# Substitutions in an antibody Fv against a Leptolyngbya DUF5678 protein

The starting design is an antibody Fv set against a DUF5678 domain-containing protein from Leptolyngbya. All structures and binding effects here are computed predictions, not measurements.

Target: MNTDVQTLAKIMEEDDRWLSDHFDELIDRYPGKIVAIKNSQLVGVGDSAAEVCRPFREAGDKVMPLVVAIPSATEWDNLWI

Starting design: VH: DVQLQESGPGLVKPSQSLSLTCSVTGYSLSRPSYWNWIRQFPGNKLEWMGYIFSNGKTGYNPSLKNRVSITRDTSKNQFFLKLNSVTAEDTARYYCTRGNFVFDYWGQGTLVTVSA VL: DIVMTQSQKFMSTSVGDRVSITCKASQNIDTDLAWYQQKPGQSPKLLIYSADSRYTGVPDRFTGSGSGTDFTLTINNMKSEDLADYFCQQYSGLPYTFGAGTKLELK

Predicted complex (target, then binder):
Amino acid sequence: MNTDVQTLAKIMEEDDRWLSDHFDELIDRYPGKIVAIKNSQLVGVGDSAAEVCRPFREAGDKVMPLVVAIPSATEWDNLWI
Amino acid sequence: DVQLQESGPGLVKPSQSLSLTCSVTGYSLSRPSYWNWIRQFPGNKLEWMGYIFSNGKTGYNPSLKNRVSITRDTSKNQFFLKLNSVTAEDTARYYCTRGNFVFDYWGQGTLVTVSA
Amino acid sequence: DIVMTQSQKFMSTSVGDRVSITCKASQNIDTDLAWYQQKPGQSPKLLIYSADSRYTGVPDRFTGSGSGTDFTLTINNMKSEDLADYFCQQYSGLPYTFGAGTKLELK
């Protein structure tokens, strides 16, 4: 029926690949932050998933960005998400 | 694509440790991602137990902090659960999952019964 | 811990109906809410994240709504394959916590 499902799955895979390729930069620049990735770009940084998704929700987007918590050094041995 | 499968003993005696393995195919544990253990009790209640991140960092549910450990072996693409000092209340179906904040891939789950 | 309450343990419904399942958080979780479907003998499957975003491959008859403390999963034009347990999950604070579930049954 709908090629949109296959296209969305490919976009998600590409964003996951982008994350893998750039993670060292993200951990350097944004330790302890939450980042949003969309269309193979960093599109937000914040302190919660809701915060980084809000501009996309308010714009009416149907697909939220890939959201990831970036660990910090202070969370090494007693990490809570 | 990405598949997770739990394995380990289905029967554990009280006061012993339960040990489970999650085998992952279609995605490398070396890539940045969160790998979790979640259990489901009789009566369907779900409990997040903890995670291991690709760099080896862990985070645990404080209700289990002193009893639970999660480890990995990236060369085998596996991660593991150890739960110490089990009681009958630890009887549950144990799932391994992938996900940060939400859990998009789940194994089929393995039943662990704690009984004398 | 943030307590997630699904006050309806069971709901009876019919094919073609519109069904609404509710979930309440013990504190403001903004939009950090997901919904899962679990059919008998299967693992949970992610349906909705960020309160109202459908996960890849989820039919558009599933819609999520709400923010803050009150959330709803709505199934429009209920189908027999939608008979399952439904769970909400918050990810605003640690530990991640789930509602106790709502089972949809045929009348």

Numbering is sequential along each chain. The heavy-chain loops meet the target's D16–F23 helix, V67–A69 strand, P71 and W76, while the light chain lies against target A49, A50, R54, R57 and M64. Each design is compared with the baseline, the best one so far.

## Light-chain L94->F

Q: L94 has no steady target contact. Is L94->F predicted to enhance binding?

A: No, predicted binding is essentially unaltered. F94 also makes no lasting contact.

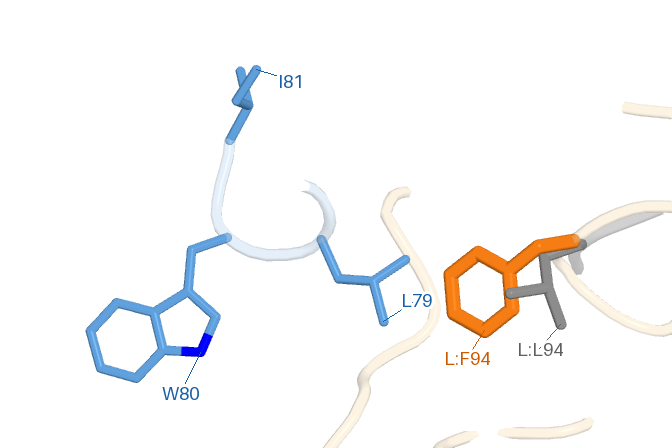
Light-chain L94->F near target L79, W80 and I81, with the old side chain gray, the new orange and the target blue. The close-ups each come from a single predicted structure, whose polar contacts are dashed; the discussion ignores those that don't recur across predictions.

## Heavy-chain F53->N

Q: F53 packs against target F23 and P71. Would you call F53->N a gain or a loss?

A: Seemingly a large predicted loss. The model cannot place this design confidently, but a small amide probably suits those nonpolar rings poorly.

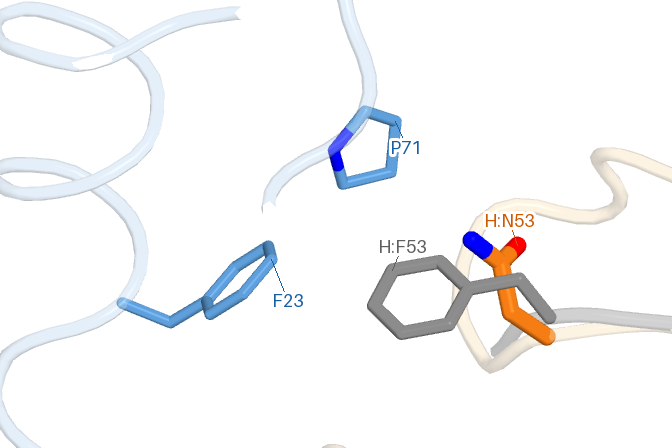
Heavy-chain F53->N, overlaid on the earlier pose, with target F23 and P71.

## Heavy-chain P32->W

Q: P32 rests on target L19, S20 and F23. True or false: P32->W weakens predicted binding.

A: False; it is predicted to bind about as well. W32 trades target S20 for V68, apparently an even exchange.

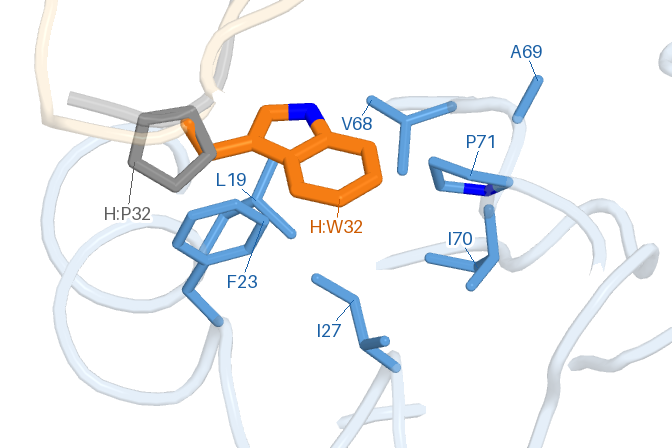
Heavy-chain P32->W with target L19, F23 and V68.

## Heavy-chain V102->Y / light-chain S53->I / light-chain L94->K

Q: S53 grazes target K62 and M64; V102 and L94 lack steady contacts. Do these substitutions leave predicted affinity intact?

A: No, it actually rises greatly, making this the baseline. The pose shifts, and I53 packs against target K62 and M64, while Y102 and K94 make no steady contact. Added nonpolar packing may help, but no single substitution can be credited.

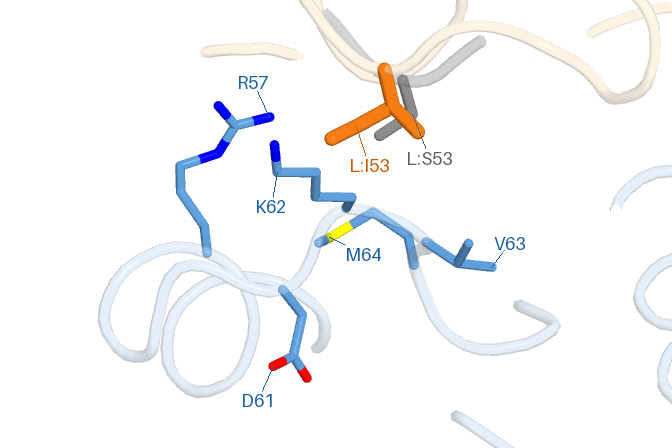
Light-chain S53->I with target K62 and M64.

## Light-chain Y91->T

Q: Y91 lies against target A49. Does Y91->T enhance modelled binding?

A: No, it sharply reduces it. T91 loses the contact, probably being too short, and light-chain S50 loses a hydrogen bond to target R57.

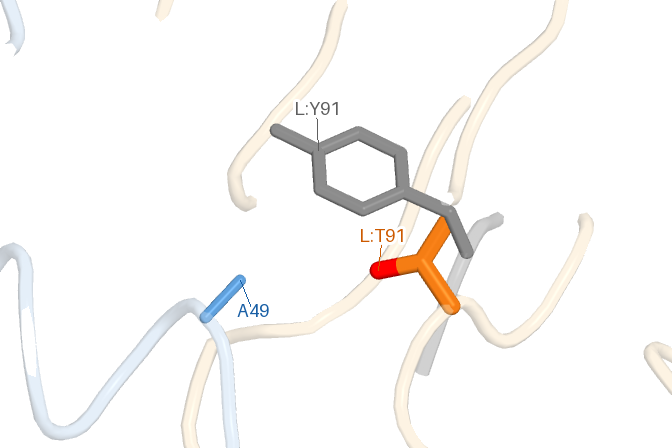
Light-chain Y91->T with target A49.

## Heavy-chain G56->W

Q: G56 just brushes target W76. Is G56->W a gain or a loss, in your view?

A: Seemingly a predicted gain, and it becomes the baseline. W56 has no steady target contact here, so contacts do not explain why.

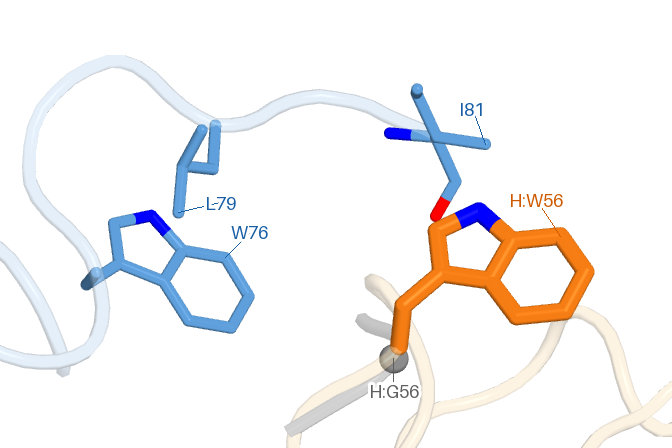
Heavy-chain G56->W near target W76, L79 and I81.

## Light-chain T31->S / D52->G / Y55->G

Q: T31 touches target R57, D52 forms a salt bridge with it, and Y55 contacts target M12. True or false: these substitutions weaken predicted binding.

A: False; it stays about level. Both glycines lose contact, while S31 adds a hydrogen bond to target R57 that may compensate.

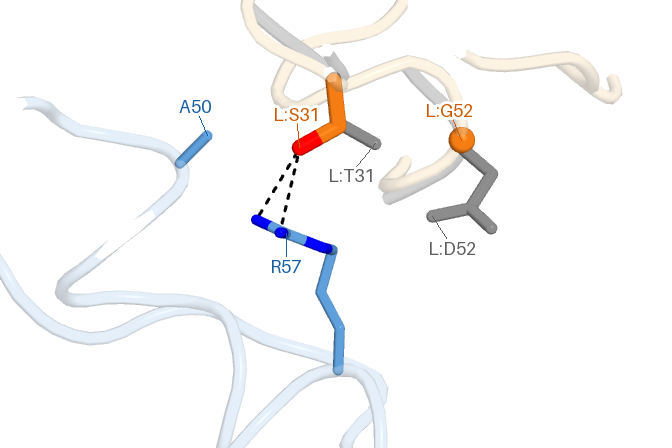
Light-chain T31->S / D52->G with target A50 and R57.

## Light-chain D52->S

Q: D52 pairs with target R57. Does D52->S leave predicted affinity intact?

A: Yes, about intact. S52 hydrogen-bonds to that arginine, and heavy-chain R31 gains a salt bridge to target E13. The charge at 52 appears dispensable.

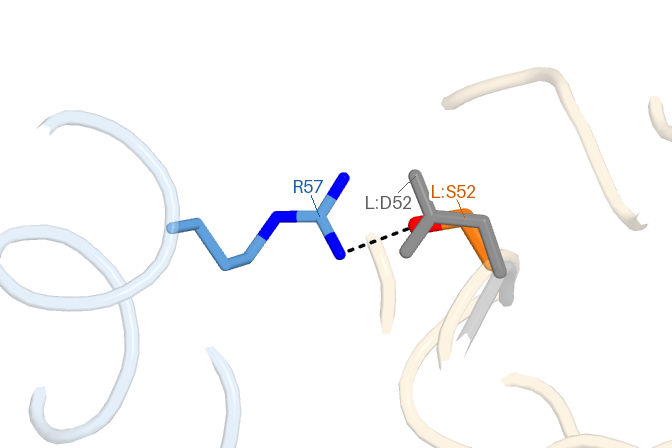
Light-chain D52->S with target R57.

## Heavy-chain F101->L

Q: F101 nestles among target I34, A49, V67, V68 and A69. Is F101->L expected to enhance binding?

A: No, predicted binding falls. L101 only skims target A49, V67 and A69. Although hydrophobic, leucine probably underfills the space a broad ring covers.

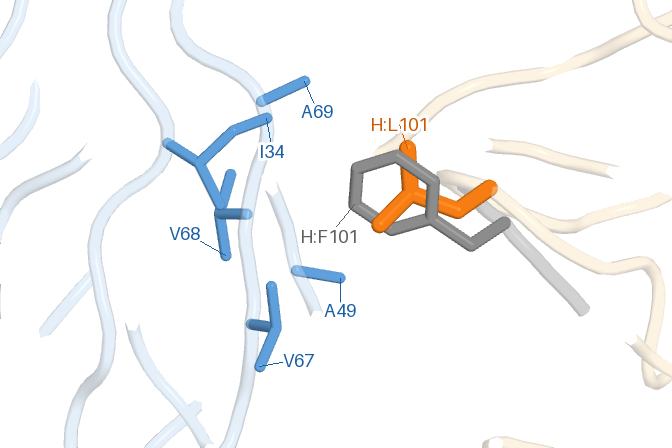
Heavy-chain F101->L with target I34, A49 and V67–A69.

## Light-chain D30->S / Y49->W / S50->N

Q: D30 touches target A50 and pairs with R54. Y49 packs against target M64 and bonds to its backbone, and S50 hydrogen-bonds twice to target R57. Are these substitutions a gain or a loss?

A: Seemingly a predicted loss. W49 contacts target C53, M64 and V67, but the salt bridge and two hydrogen bonds disappear. The new packing may not repay them, though no substitution is isolated.

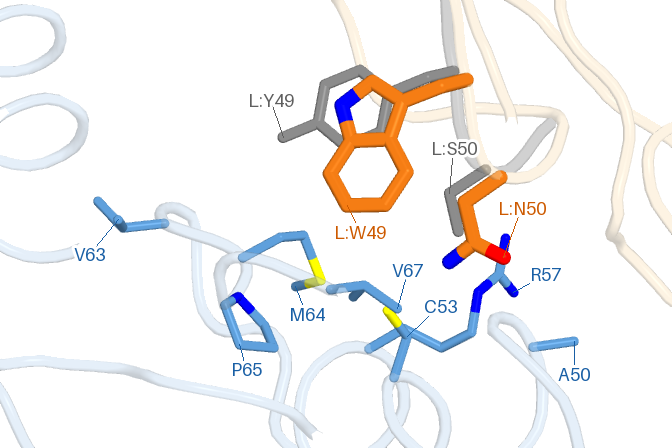
Light-chain Y49->W / S50->N with target C53, R57, M64 and V67.

## Heavy-chain N55->G / W56->G / K57->P

Q: None of these holds a steady contact in this model of the baseline. True or false: replacing them weakens predicted binding.

A: False; it is predicted to bind about as well. P57 packs against target P71 and L79, perhaps offsetting the tryptophan's removal.

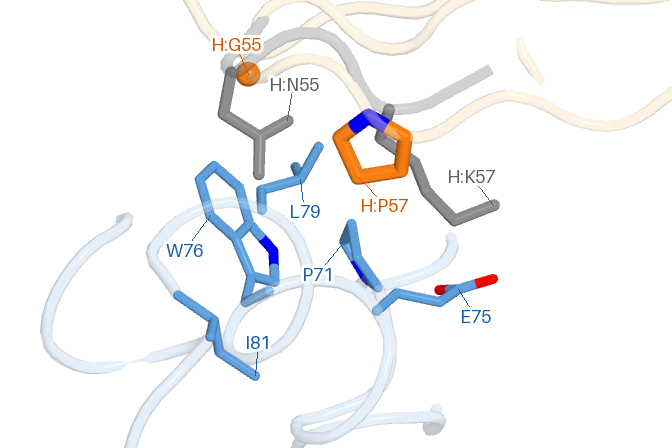
Heavy-chain N55->G / K57->P with target P71, W76 and L79.

## Heavy-chain F53->S

Q: F53 still covers target F23 and P71. Does F53->S leave predicted affinity intact?

A: No, it drops steeply. S53 holds neither contact. Together with the asparagine design, this suggests the patch needs a large nonpolar side chain.

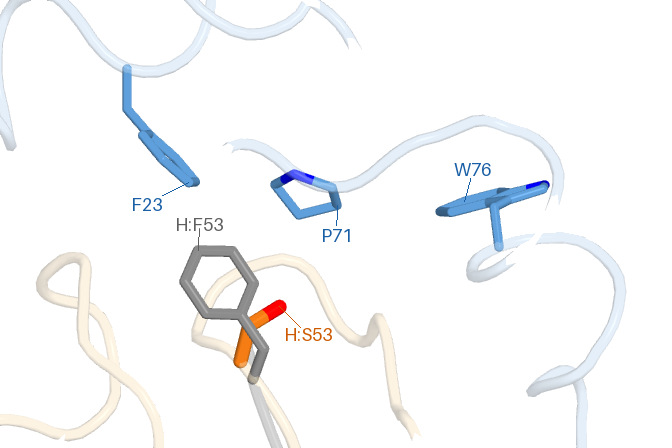
Heavy-chain F53->S with target F23 and P71.

## Heavy-chain F101->Q

Q: F101 spans target I34, A49 and V67–A69. Does F101->Q enhance modelled binding?

A: No, it greatly reduces it. Q101 only grazes target I34, A49 and V67. Glutamine fares worse than leucine, probably because it both lacks the ring and brings polarity to a hydrophobic surface.

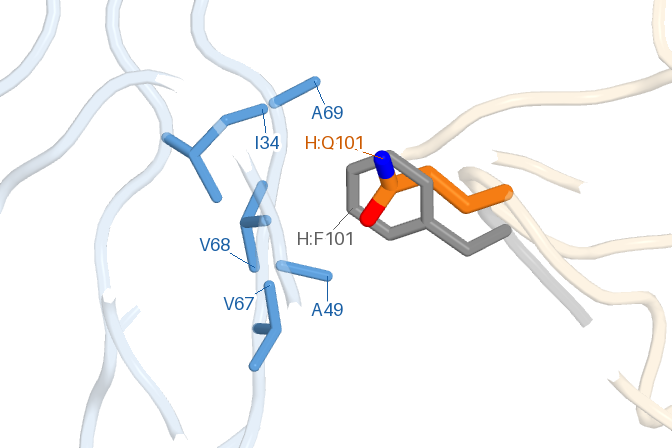
Heavy-chain F101->Q with target I34, A49 and V67–A69.

## Heavy-chain Y27->F / R31->K / P32->D

Q: Y27 hydrogen-bonds to target D16. R31 pairs with target D16 and bonds to S20, close to the like-charged R17. P32 touches target S20 and F23. Would you call these substitutions a gain or a loss?

A: Seemingly a large predicted loss. Both polar links to target D16 vanish, K31 stays near target R17, and D32 sets a charge against target F23. Any of these could contribute.

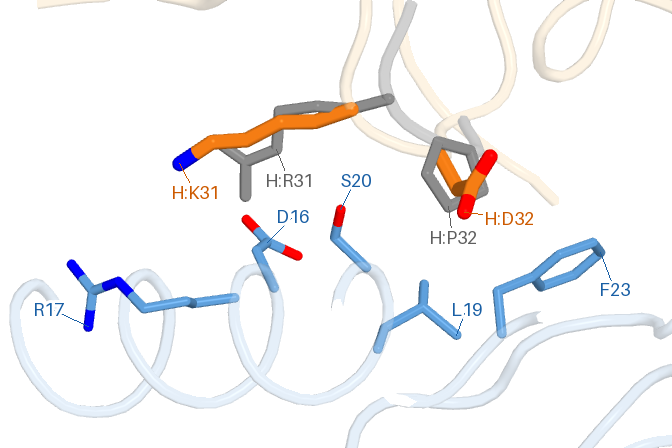
Heavy-chain R31->K / P32->D with target D16, R17, S20 and F23.

## Light-chain T56->G

Q: T56 leans on target M12. True or false: T56->G weakens predicted binding.

A: False; it is about the same. G56 loses the contact, which apparently contributes little.

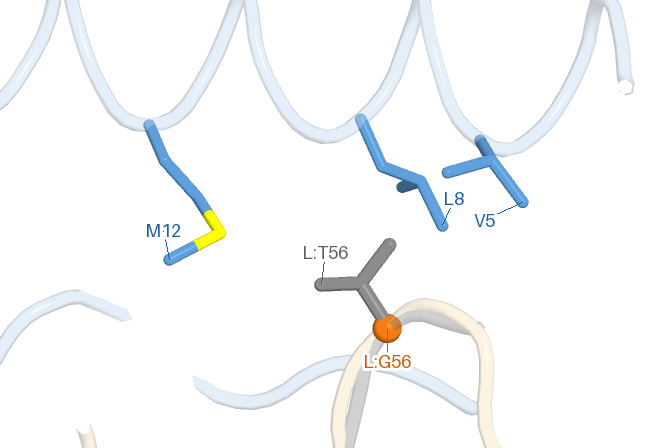
Light-chain T56->G with target V5, L8 and M12.

## Light-chain T56->L

Q: T56 contacts only target M12. Does T56->L leave predicted affinity intact?

A: No, it actually increases, and this becomes the baseline. L56 reaches target V5, L8, A9 and M12, probably burying a hydrophobic helix face that threonine and glycine leave open.

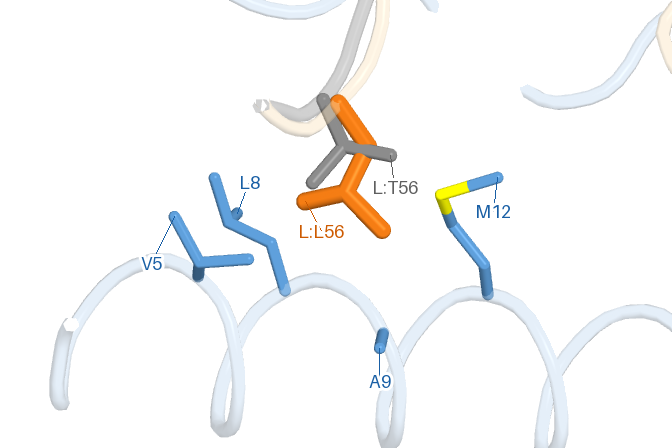
Light-chain T56->L with target V5, L8, A9 and M12.

## Heavy-chain N55->W

Q: N55 packs against target W76 in this baseline. Is N55->W predicted to enhance binding?

A: No, predicted binding barely changes. W55 finds no steady partner and heavy-chain K57 leaves target W76, but heavy-chain W56 gains target I27 and P71, perhaps balancing the losses.

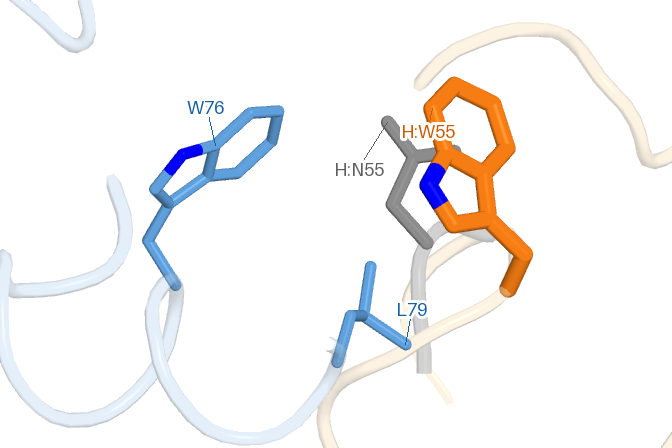
Heavy-chain N55->W with target W76 and L79.

## Heavy-chain R31->L

Q: R31 forms a salt bridge with target D16 and a hydrogen bond with target S20. Is R31->L a gain or a loss?

A: Seemingly a predicted loss. Leucine can make neither bond, and heavy-chain Y27 also loses its hydrogen bond to target D16. Arginine probably supports this whole polar cluster.

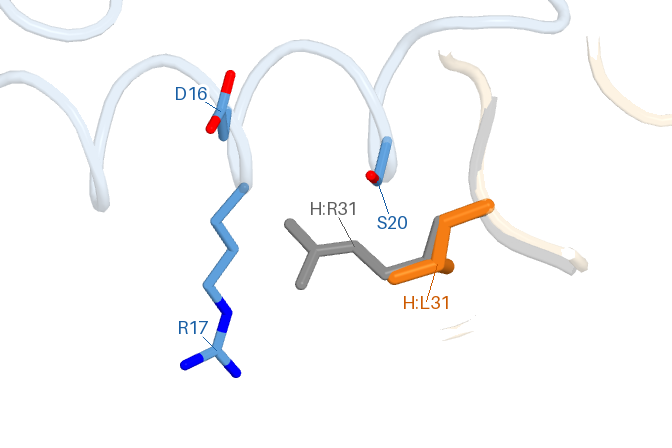
Heavy-chain R31->L with target D16, R17 and S20.

## The resulting design

The best design carries heavy-chain G56->W / V102->Y and light-chain S53->I / T56->L / L94->K. It is predicted to bind far better than the start, with a confidently modelled interface in which heavy-chain W56 now rests on target L79.

Final design: VH: DVQLQESGPGLVKPSQSLSLTCSVTGYSLSRPSYWNWIRQFPGNKLEWMGYIFSNWKTGYNPSLKNRVSITRDTSKNQFFLKLNSVTAEDTARYYCTRGNFYFDYWGQGTLVTVSA VL: DIVMTQSQKFMSTSVGDRVSITCKASQNIDTDLAWYQQKPGQSPKLLIYSADIRYLGVPDRFTGSGSGTDFTLTINNMKSEDLADYFCQQYSGKPYTFGAGTKLELK

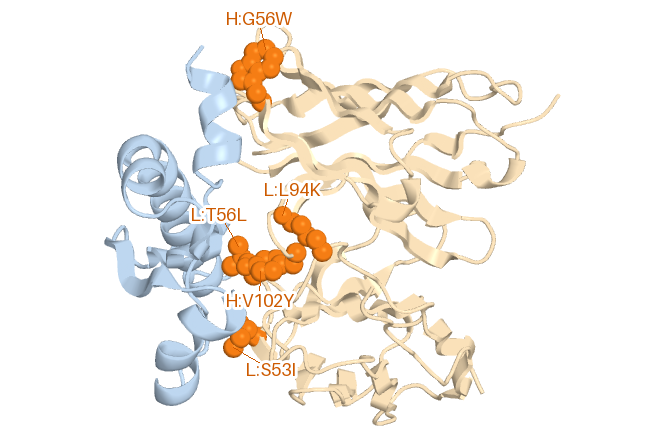
The final complex, with the target pale blue, the binder pale orange and substituted side chains as orange spheres.

## What this target wants

The predictions favor aromatic side chains at three positions: heavy-chain F53 on target F23 and P71, heavy-chain F101 on target I34, A49 and V67–A69, and light-chain Y91 on target A49. They also favor light-chain L56 on the target's V5–M12 helix face. Light-chain I53 and heavy-chain W56 are retained on less clear evidence.

Among polar contacts, they favor heavy-chain R31 at target D16. Results from combined substitutions also support keeping heavy-chain Y27 and light-chain D30, Y49 and S50. Light-chain 52 and 94 and heavy-chain 55 appear tolerant, and heavy-chain 32 accepts tryptophan.

The predictions argue against smaller or polar replacements for the three aromatics, even leucine at heavy-chain 101, and against giving up the bonds to target D16.